Recognition of the phage P4 integrase core-binding domain by an antibody Fv

The target was the core-binding domain of the integrase from Enterobacteria phage P4. Its site was a largely helical surface on which charged side chains lay among exposed leucines and tyrosines.

Target sequence: YTFEAIAREWHASNKRWSEDHRSRVLRYLELYIFPHIGSSDIRQLKTSHLLAPIKKVDASGKHDVAQRLQQRVTAIMRYAV

Starting Fv: VH: QVQLVQSGAEVKKPGSSVKVSCKASGGISSADPISWVRQAPGQGLEWMGWILLNGWYANYAQKFQGRVIITADESSNTAYMELNSLKSEDTAVYYCAKPPEFDEDSSSPTPEGALDIWGQGTMVTVSS VL: DIVLTQTPLSLPVSLGDQASISCRSSQSLVDSNGVNWLHWYLQKPGQSPKLLIYKASNRASGVPDRFSGSGSGTDFTLKISRVEAEDLGVYFCSQDVRPLVYTFGAGTKLELK

Predicted complex (target, then binder):
Amino acid sequence: YTFEAIAREWHASNKRWSEDHRSRVLRYLELYIFPHIGSSDIRQLKTSHLLAPIKKVDASGKHDVAQRLQQRVTAIMRYAV
Amino acid sequence: QVQLVQSGAEVKKPGSSVKVSCKASGGISSADPISWVRQAPGQGLEWMGWILLNGWYANYAQKFQGRVIITADESSNTAYMELNSLKSEDTAVYYCAKPPEFDEDSSSPTPEGALDIWGQGTMVTVSS
Amino acid sequence: DIVLTQTPLSLPVSLGDQASISCRSSQSLVDSNGVNWLHWYLQKPGQSPKLLIYKASNRASGVPDRFSGSGSGTDFTLKISRVEAEDLGVYFCSQDVRPLVYTFGAGTKLELK
């Protein structure tokens, strides 16, 4: 039920990406998202909790990375429902 | 073009501390990971830890846990590595390094994780 | 820690020779997606290391095509098809299969006979 457990299940279910792209998607979650919300109960996470790590990446100047992370986190939350 | 410029060489006594700086310039992201790697004379490379340049968190190699403190000053795009309780075995060149910039949306292989951009190195000599 | 063992430690060559350097890992460096997180560097005397190959087989920008990397899992090879004087130095393999957690091989010195 942790965000990280669900995210890894979601990632494993996606078969359409190239091998390298799949690895990159997961590594960015591991670097930027899991340290902050990975151990949280996904049912208890609010929009503000999800956005905080993404806003930090965006404020750093990695705008494309932040945009992709937001897309991935949104997809994970949809998968969890 | 991204550059990493480190502080100058230092000579230290055993038991003291050293703090080496690494200033990033040339379009760097403040969320870029900066890794610290050292090389004793005539020896191989040894990873010490990394930090996001925005200072948000750091990760340390087990060997250095408790002796190394890695920090960053986001306003100056500078990372710091402080090594405490110096011993003669800590005599080495200390490098900062980071991965290159790349297109995160590429379908082709990208070089994340690979350390392409290196500082010039900082010689730290520990002697009595 | 993941241990990388390079062989040979010293490789004497003549210019124009083919050179081959091995890196063996104590644990698999392939992730669940098939990507091998193994990189190769050249360090010339008095210089910082320079990236040659990333993810086992991909040449970094500006690296001549006489350099090639191959291998998967635990066994990797760097080859130089025709050694030039600028290729002399110490070659290191490195891994970060866990993101940004690095270990390095001890190095292989490529030197003239």

All structures and changes in binding were computed, and none was measured. Numbering is sequential along each chain; H: and L: mark the antibody's heavy and light chains, and target residues have no prefix. Each mutant was built on and compared with the template, the best design up to that point.

The first mutant had glycine in place of H:Asp105 and isoleucine in place of H:Thr110, and computed binding went down sharply. The aspartate had formed a salt bridge with Arg68, while the threonine had hydrogen-bonded to Arg24 and, through its backbone, to Asp20. No reliable complex was predicted. Removing two polar side chains from CDR-H3 may have loosened its hold on the arginines.

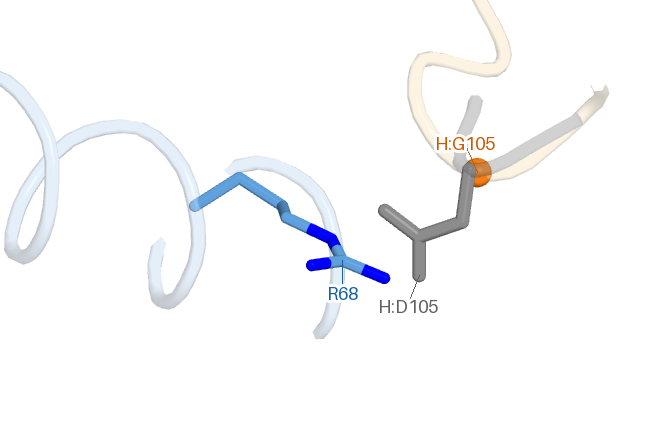
Glycine in place of H:Asp105 beside Arg68, with old side chains gray, new ones orange and target residues blue. Here and below, any dashes link polar atoms that lie close in one sampled model; the text follows the consensus of the predictions, so the two can differ.

With glycine in place of H:Ser30 and leucine in place of L:Asp31, computed binding went down. The original residues had hydrogen-bonded to Ser60 and Ser23, respectively. Glycine makes a loop more flexible and a leucine side chain cannot hydrogen-bond, but the mutant's placement was too uncertain to confirm either explanation.

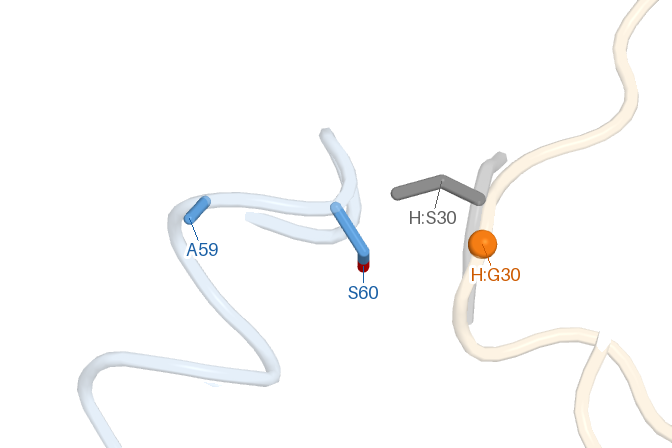
Glycine in place of H:Ser30, shown with Ala59 and Ser60.

Threonine in place of H:Trp56 and tryptophan in place of L:Pro99 also lowered computed binding. H:Trp56 had rested against His36, Pro53 and Lys56, and the proline against Arg27, Glu30 and Leu31. No dependable structure emerged, though the pair plausibly left the first patch underfilled and the second crowded.

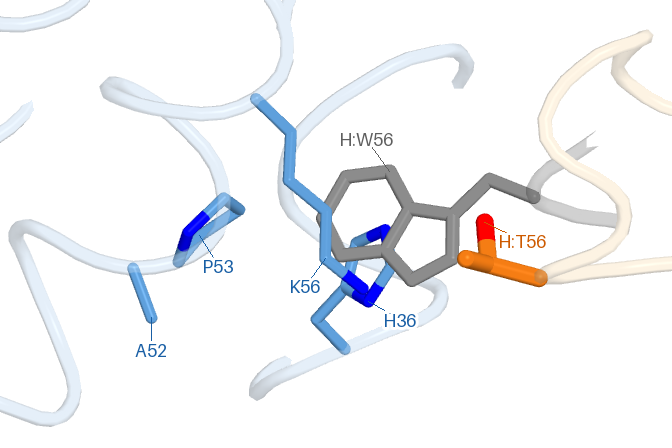
Threonine in place of H:Trp56, with His36, Pro53 and Lys56.

Tyrosine in place of L:Asp31 and valine in place of L:Pro99 sent computed binding up, and this mutant became the template. Where the aspartate had hydrogen-bonded to Ser23, the tyrosine bonded to Arg8 and lay against Leu26. Valine kept the proline's contacts with Arg27 and Glu30. A ring able to cover a leucine while offering a hydroxyl seemed suited to this mixed surface, although neither substitution was tested alone.

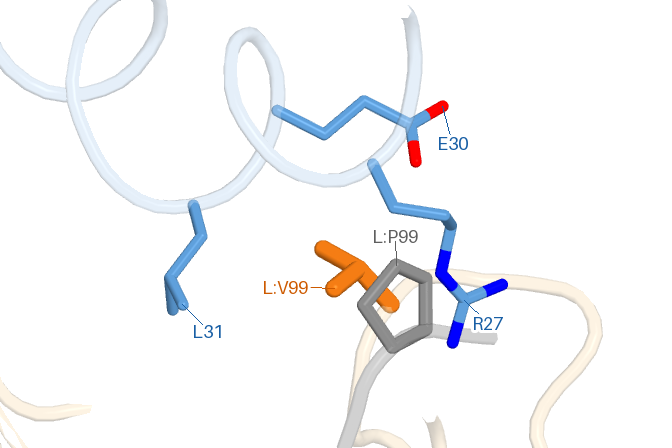
Valine in place of L:Pro99, with Arg27, Glu30 and Leu31.

The next mutant carried phenylalanine in place of H:Leu52 and tyrosine in place of L:Trp37. Computed binding went up, and both were kept. In CDR-H2, the leucine had touched Tyr32, whereas the broader phenylalanine covered Leu31 as well. The framework tyrosine retained the tryptophan's contacts with Ser23 and Arg27 and added a hydrogen bond to Ser23. Either the wider nonpolar contact or the new bond could have helped.

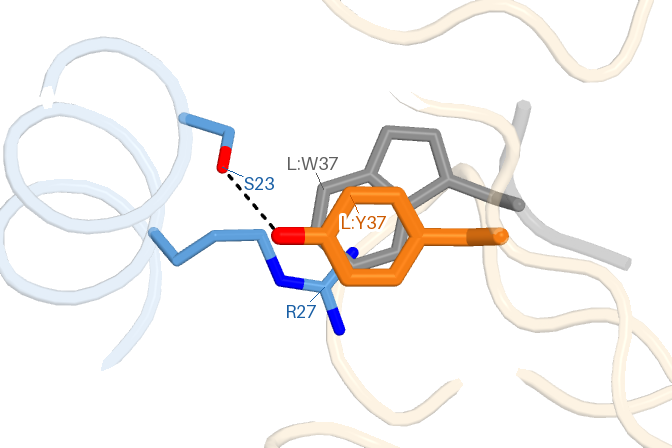
Tyrosine in place of L:Trp37, with Ser23 and Arg27.

Phenylalanine in place of H:Tyr57, glycine in place of L:Arg98 and isoleucine in place of L:Val99 brought computed binding far down. The tyrosine had contacted Pro35 and His36 and hydrogen-bonded to the Leu31 backbone. The arginine had only grazed Arg27, while the valine had met Arg27, Glu30 and Leu31. Without a trustworthy model of the complex, the missing hydroxyl and an altered CDR-L3 both remained possible causes.

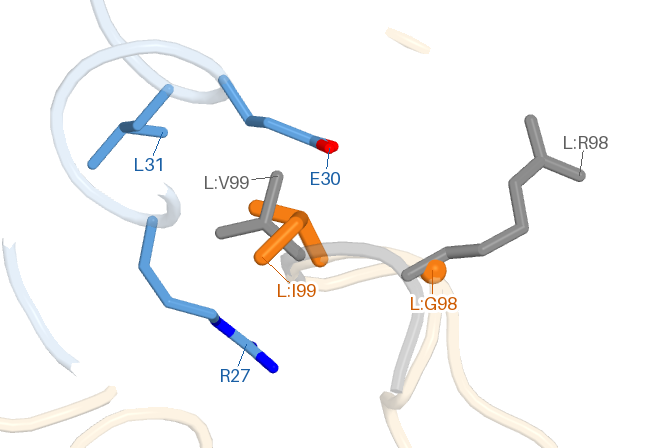
Isoleucine in place of L:Val99 and glycine in place of L:Arg98, with Arg27, Glu30 and Leu31.

With valine in place of H:Ile28, aspartate in place of H:Glu101 and alanine in place of H:Ser106, computed binding went up, and all three entered the template. None of the new residues held a steady contact. The isoleucine had made none either, but the glutamate's salt bridge to Lys62 and the serine's backbone hydrogen bond to Arg24 were lost. Elsewhere, H:Glu104 gained a hydrogen bond to Tyr28, and H:Thr110 recovered bonds to Asp20 and Arg24 that had lapsed. The benefit may therefore have come indirectly, from a resettling of CDR-H3.

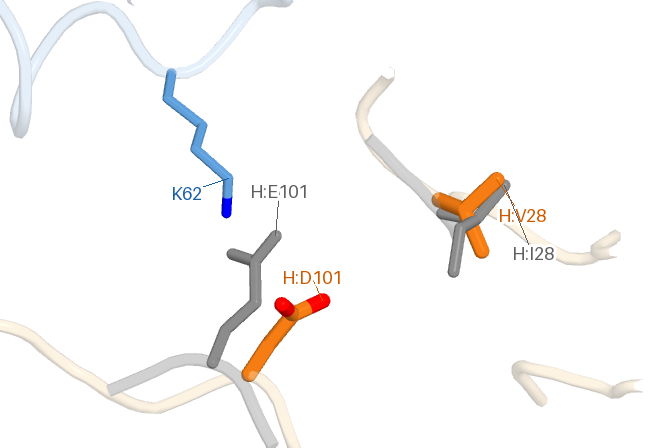
Aspartate in place of H:Glu101 and valine in place of H:Ile28, with Lys62.

Arginine in place of H:Thr110, together with serine in place of L:Lys55, drove computed binding steeply down. The threonine's bonds to Asp20 and Arg24 gave way to a glancing contact with Arg24, and the lysine's salt bridge to Asp20 vanished. Depriving Asp20 of both partners probably hurt, as may bringing a positive charge toward Arg24.

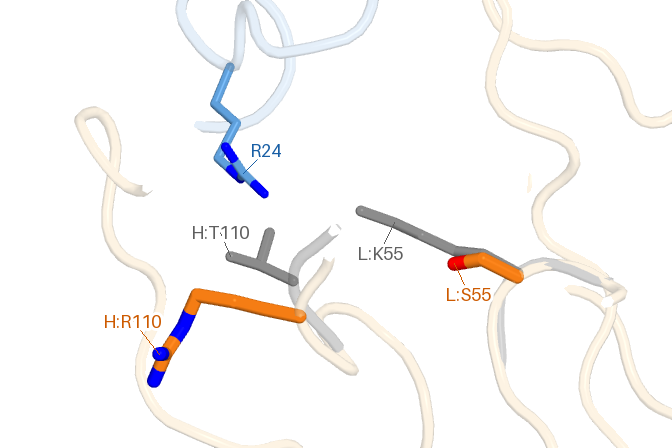
Arginine in place of H:Thr110 and serine in place of L:Lys55, with Arg24 and the old binder overlaid on the new pose.

Tyrosine in place of H:Thr110 and valine in place of L:Leu29 left computed binding about level, so the template stood. Like threonine, the tyrosine bonded to Asp20 through its backbone and leaned on Arg24, though it made no hydrogen bond to that arginine. Neither residue at L:29 engaged the target steadily. Position H:110 could apparently accept bulk in this setting.

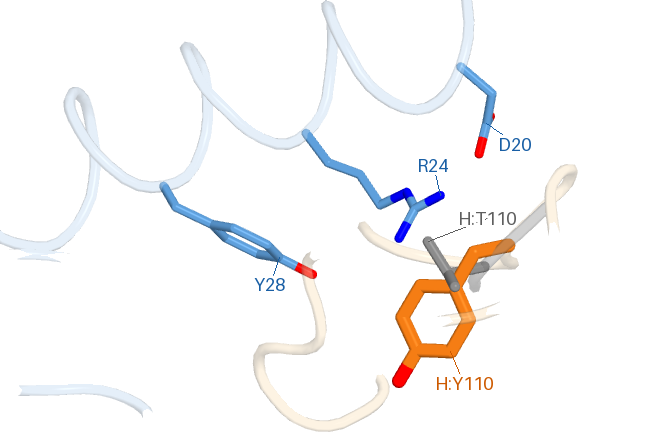
Tyrosine in place of H:Thr110, with Asp20, Arg24 and Tyr28.

A mutant with methionine in place of H:Asn54 and arginine in place of L:Ser32 showed essentially unchanged computed binding and was set aside. Methionine, like asparagine, merely brushed Lys56. The arginine traded the serine's hydrogen bonds to His11 and Arg22 for one to the Arg8 backbone and contact with Leu26, but approached the positive charge of Arg8. Gains and costs seemed to cancel.

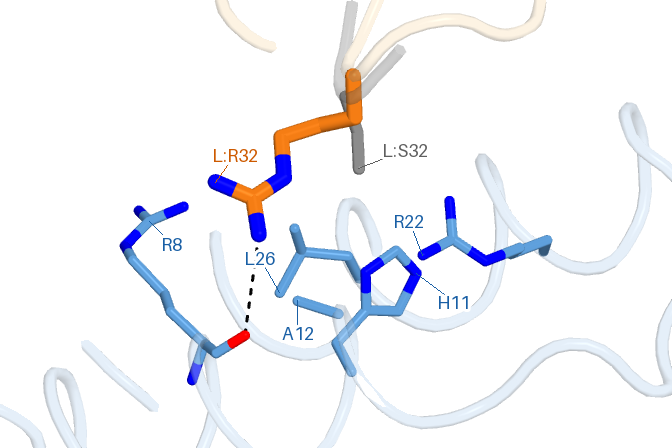
Arginine in place of L:Ser32, with Arg8, His11, Arg22 and Leu26.

Histidine in place of H:Tyr57, aspartate in place of L:Tyr31 and tyrosine in place of L:Val35 took computed binding down. In this template, L:Tyr31 lay along Ser23, Leu26, Arg27 and Glu30, hydrogen-bonding to Glu30 and the Arg27 backbone; the short aspartate held none of these. Histidine kept Pro35 but lost His36, and the new tyrosine only skimmed Glu19, where valine had met both Glu19 and Ser23. Each substitution reduced contact and could have contributed.

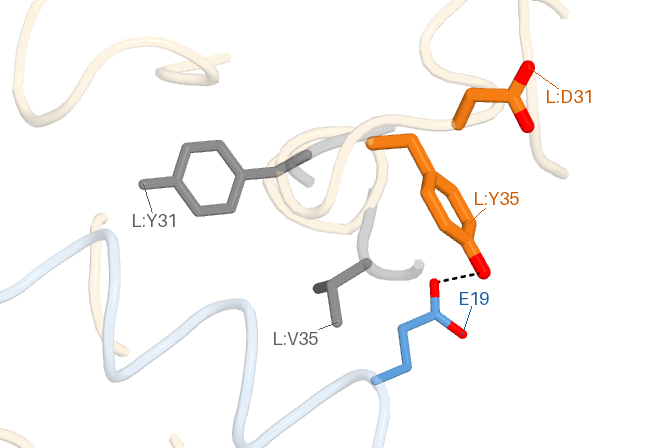
Aspartate in place of L:Tyr31 and tyrosine in place of L:Val35, with Glu19 and the old binder overlaid on the new pose.

When methionine stood in place of H:Phe52 and aspartate in place of H:Thr110, computed binding fell. Methionine still reached Leu31 and Tyr32. The aspartate formed a salt bridge with Arg24, but lost the backbone bond to Asp20 and set a negative charge beside that acid. Repulsion may have outweighed the bridge, or flexible methionine may have fitted less well than a ring.

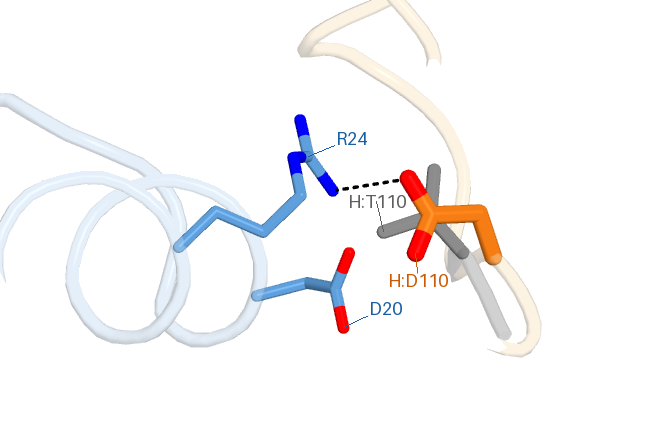
Aspartate in place of H:Thr110, with Asp20 and Arg24.

Alanine in place of H:Pro109 and leucine in place of L:Val99 produced a large drop in computed binding. Alanine lost only a marginal contact with Asp20, and leucine met Arg27, Glu30 and Leu31 just as valine had, so the local contacts did not explain the result. Elsewhere, H:Trp50 parted from Leu31 and H:Trp56 from Val57, suggesting a wider disturbance.

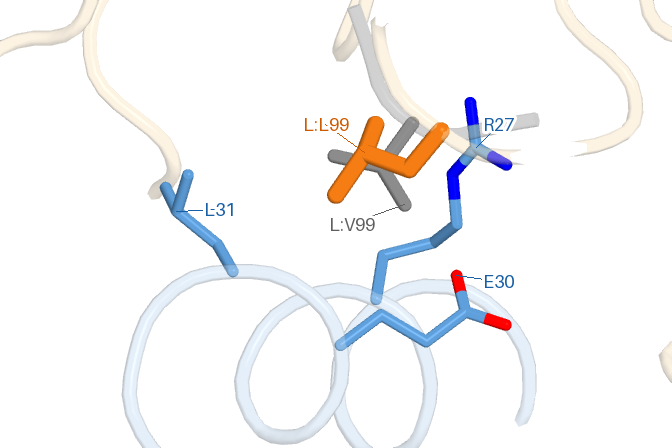
Leucine in place of L:Val99, with Arg27, Glu30 and Leu31.

Another mutant combined glycine in place of H:Tyr57, threonine in place of H:Pro109 and aspartate in place of L:Tyr31. Computed binding went far down. Glycine gave up Pro35 and His36, and aspartate offered only a hydrogen bond to Ser23 instead of the tyrosine's broad contact. Threonine engaged Asp20 more fully than proline had, which apparently could not compensate for two missing rings.

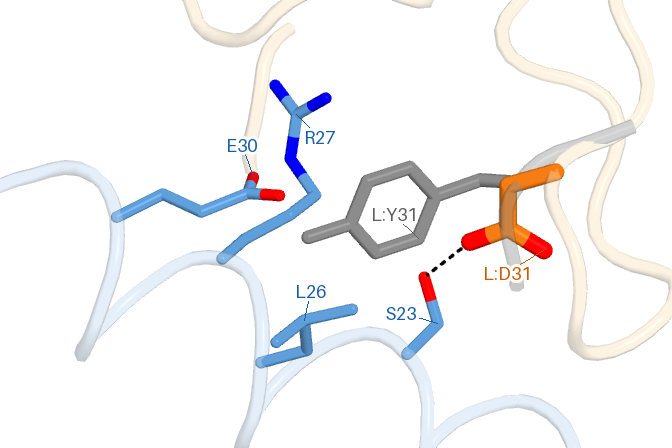
Aspartate in place of L:Tyr31, with Ser23, Leu26, Arg27 and Glu30.

With tryptophan in place of H:Ala106 and alanine in place of L:Tyr31, computed binding dropped sharply. The tryptophan reached Arg24, Val25, Tyr28 and Arg68 from a position that had lacked steady contact. However, the tyrosine's contacts disappeared, the antibody shifted, and H:Glu104 lost Tyr28. The added bulk may have displaced existing interactions, though its effect could not be separated from the loss of tyrosine.

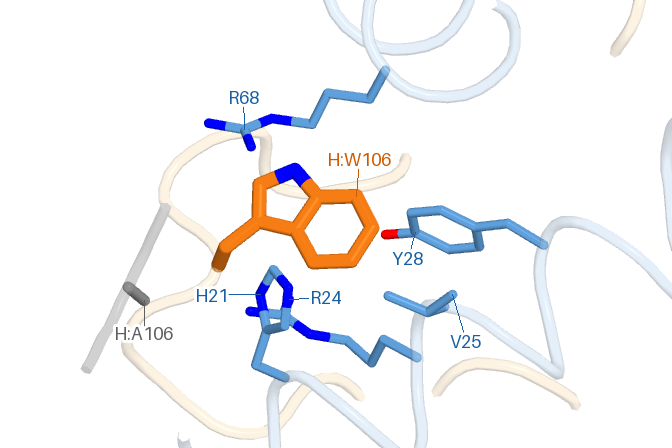
Tryptophan in place of H:Ala106, with Arg24, Val25, Tyr28 and Arg68.

Glycine in place of H:Pro109 and aspartate in place of L:Tyr31 likewise sent computed binding far down. Aspartate again managed only a hydrogen bond to Ser23. Glycine grazed Asp20 as proline had, but neighboring H:Thr110 lost its bonds to Asp20 and Arg24, suggesting that the rigid proline had helped to position it.

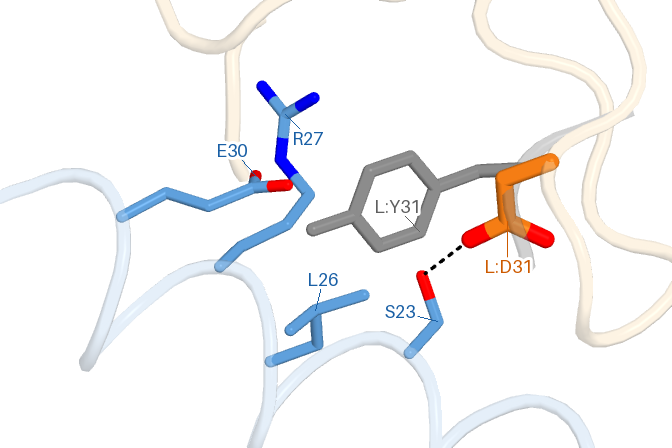
Aspartate in place of L:Tyr31, shown against Ser23, Leu26, Arg27 and Glu30.

Tyrosine in place of H:Ala31, lysine in place of L:Tyr31 and tryptophan in place of L:Tyr37 lowered computed binding. The new tyrosine extended the alanine's contact with Lys62 to Tyr32, Lys56 and Val57. Lysine exchanged the old ring's contacts for a salt bridge with Glu30, close to the like charges of Arg8 and Arg27, while tryptophan kept Arg27 but lost Ser23. H:Trp50 and H:Phe52 also left Leu31. Together, these costs probably exceeded the gains.

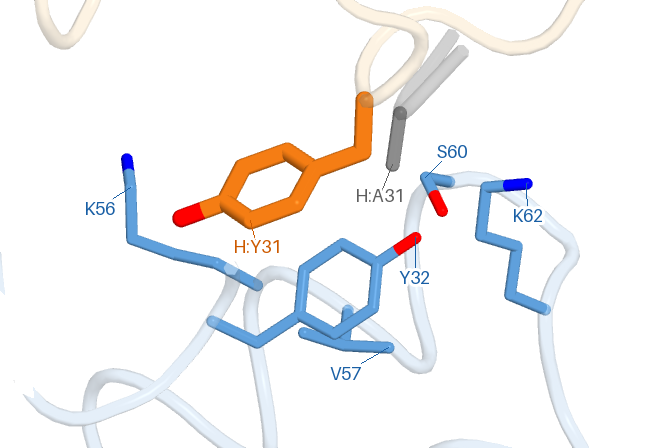
Tyrosine in place of H:Ala31, with Tyr32, Lys56, Val57 and Lys62.

The best design was thus the seventh mutant, which differed from the start in carrying H:Val28, H:Phe52, H:Asp101, H:Ala106, L:Tyr31, L:Tyr37 and L:Val99. Its computed binding was far above that of the starting Fv, and its interface was predicted with moderate confidence.

Final Fv: VH: QVQLVQSGAEVKKPGSSVKVSCKASGGVSSADPISWVRQAPGQGLEWMGWIFLNGWYANYAQKFQGRVIITADESSNTAYMELNSLKSEDTAVYYCAKPPDFDEDASSPTPEGALDIWGQGTMVTVSS VL: DIVLTQTPLSLPVSLGDQASISCRSSQSLVYSNGVNYLHWYLQKPGQSPKLLIYKASNRASGVPDRFSGSGSGTDFTLKISRVEAEDLGVYFCSQDVRVLVYTFGAGTKLELK

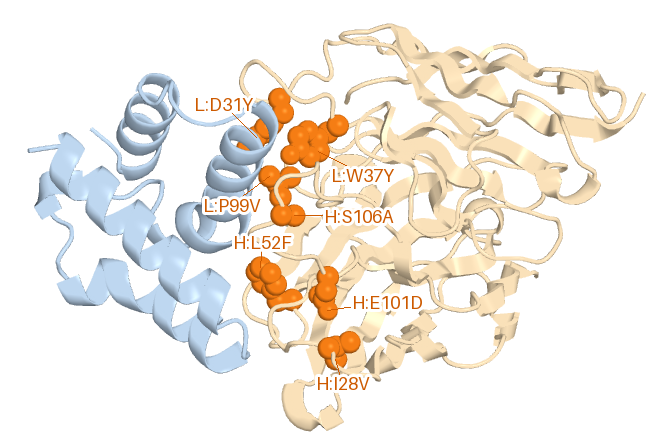
The final complex, with the target pale blue, the binder pale orange and side chains differing from the start as orange spheres.

Because substitutions always came in groups, preferences at single positions remained inferences. Along the helix from Ser23 to Leu31, the predictions favored tyrosines at L:31 and L:37, which pair a flat surface with a hydroxyl, and a compact valine at L:99. Over the patch around Leu31, Tyr32, Pro35 and Pro53, they favored the aromatic cluster of H:Trp50, H:Phe52, H:Trp56 and H:Tyr57, although the first was never varied. Charged target residues were met by polar partners: L:Lys55 for Asp20, H:Asp105 for Arg68, and the unvaried L:Asp96 and H:Asp32 for Arg27 and Lys62. Between the opposite charges of Asp20 and Arg24, the predictions preferred a neutral threonine or tyrosine at H:110, preceded by proline. They disfavored mutants that put a charge there, enlarged L:Val99, or replaced L:Tyr31 or H:Tyr57, even when new contacts or salt bridges appeared in return.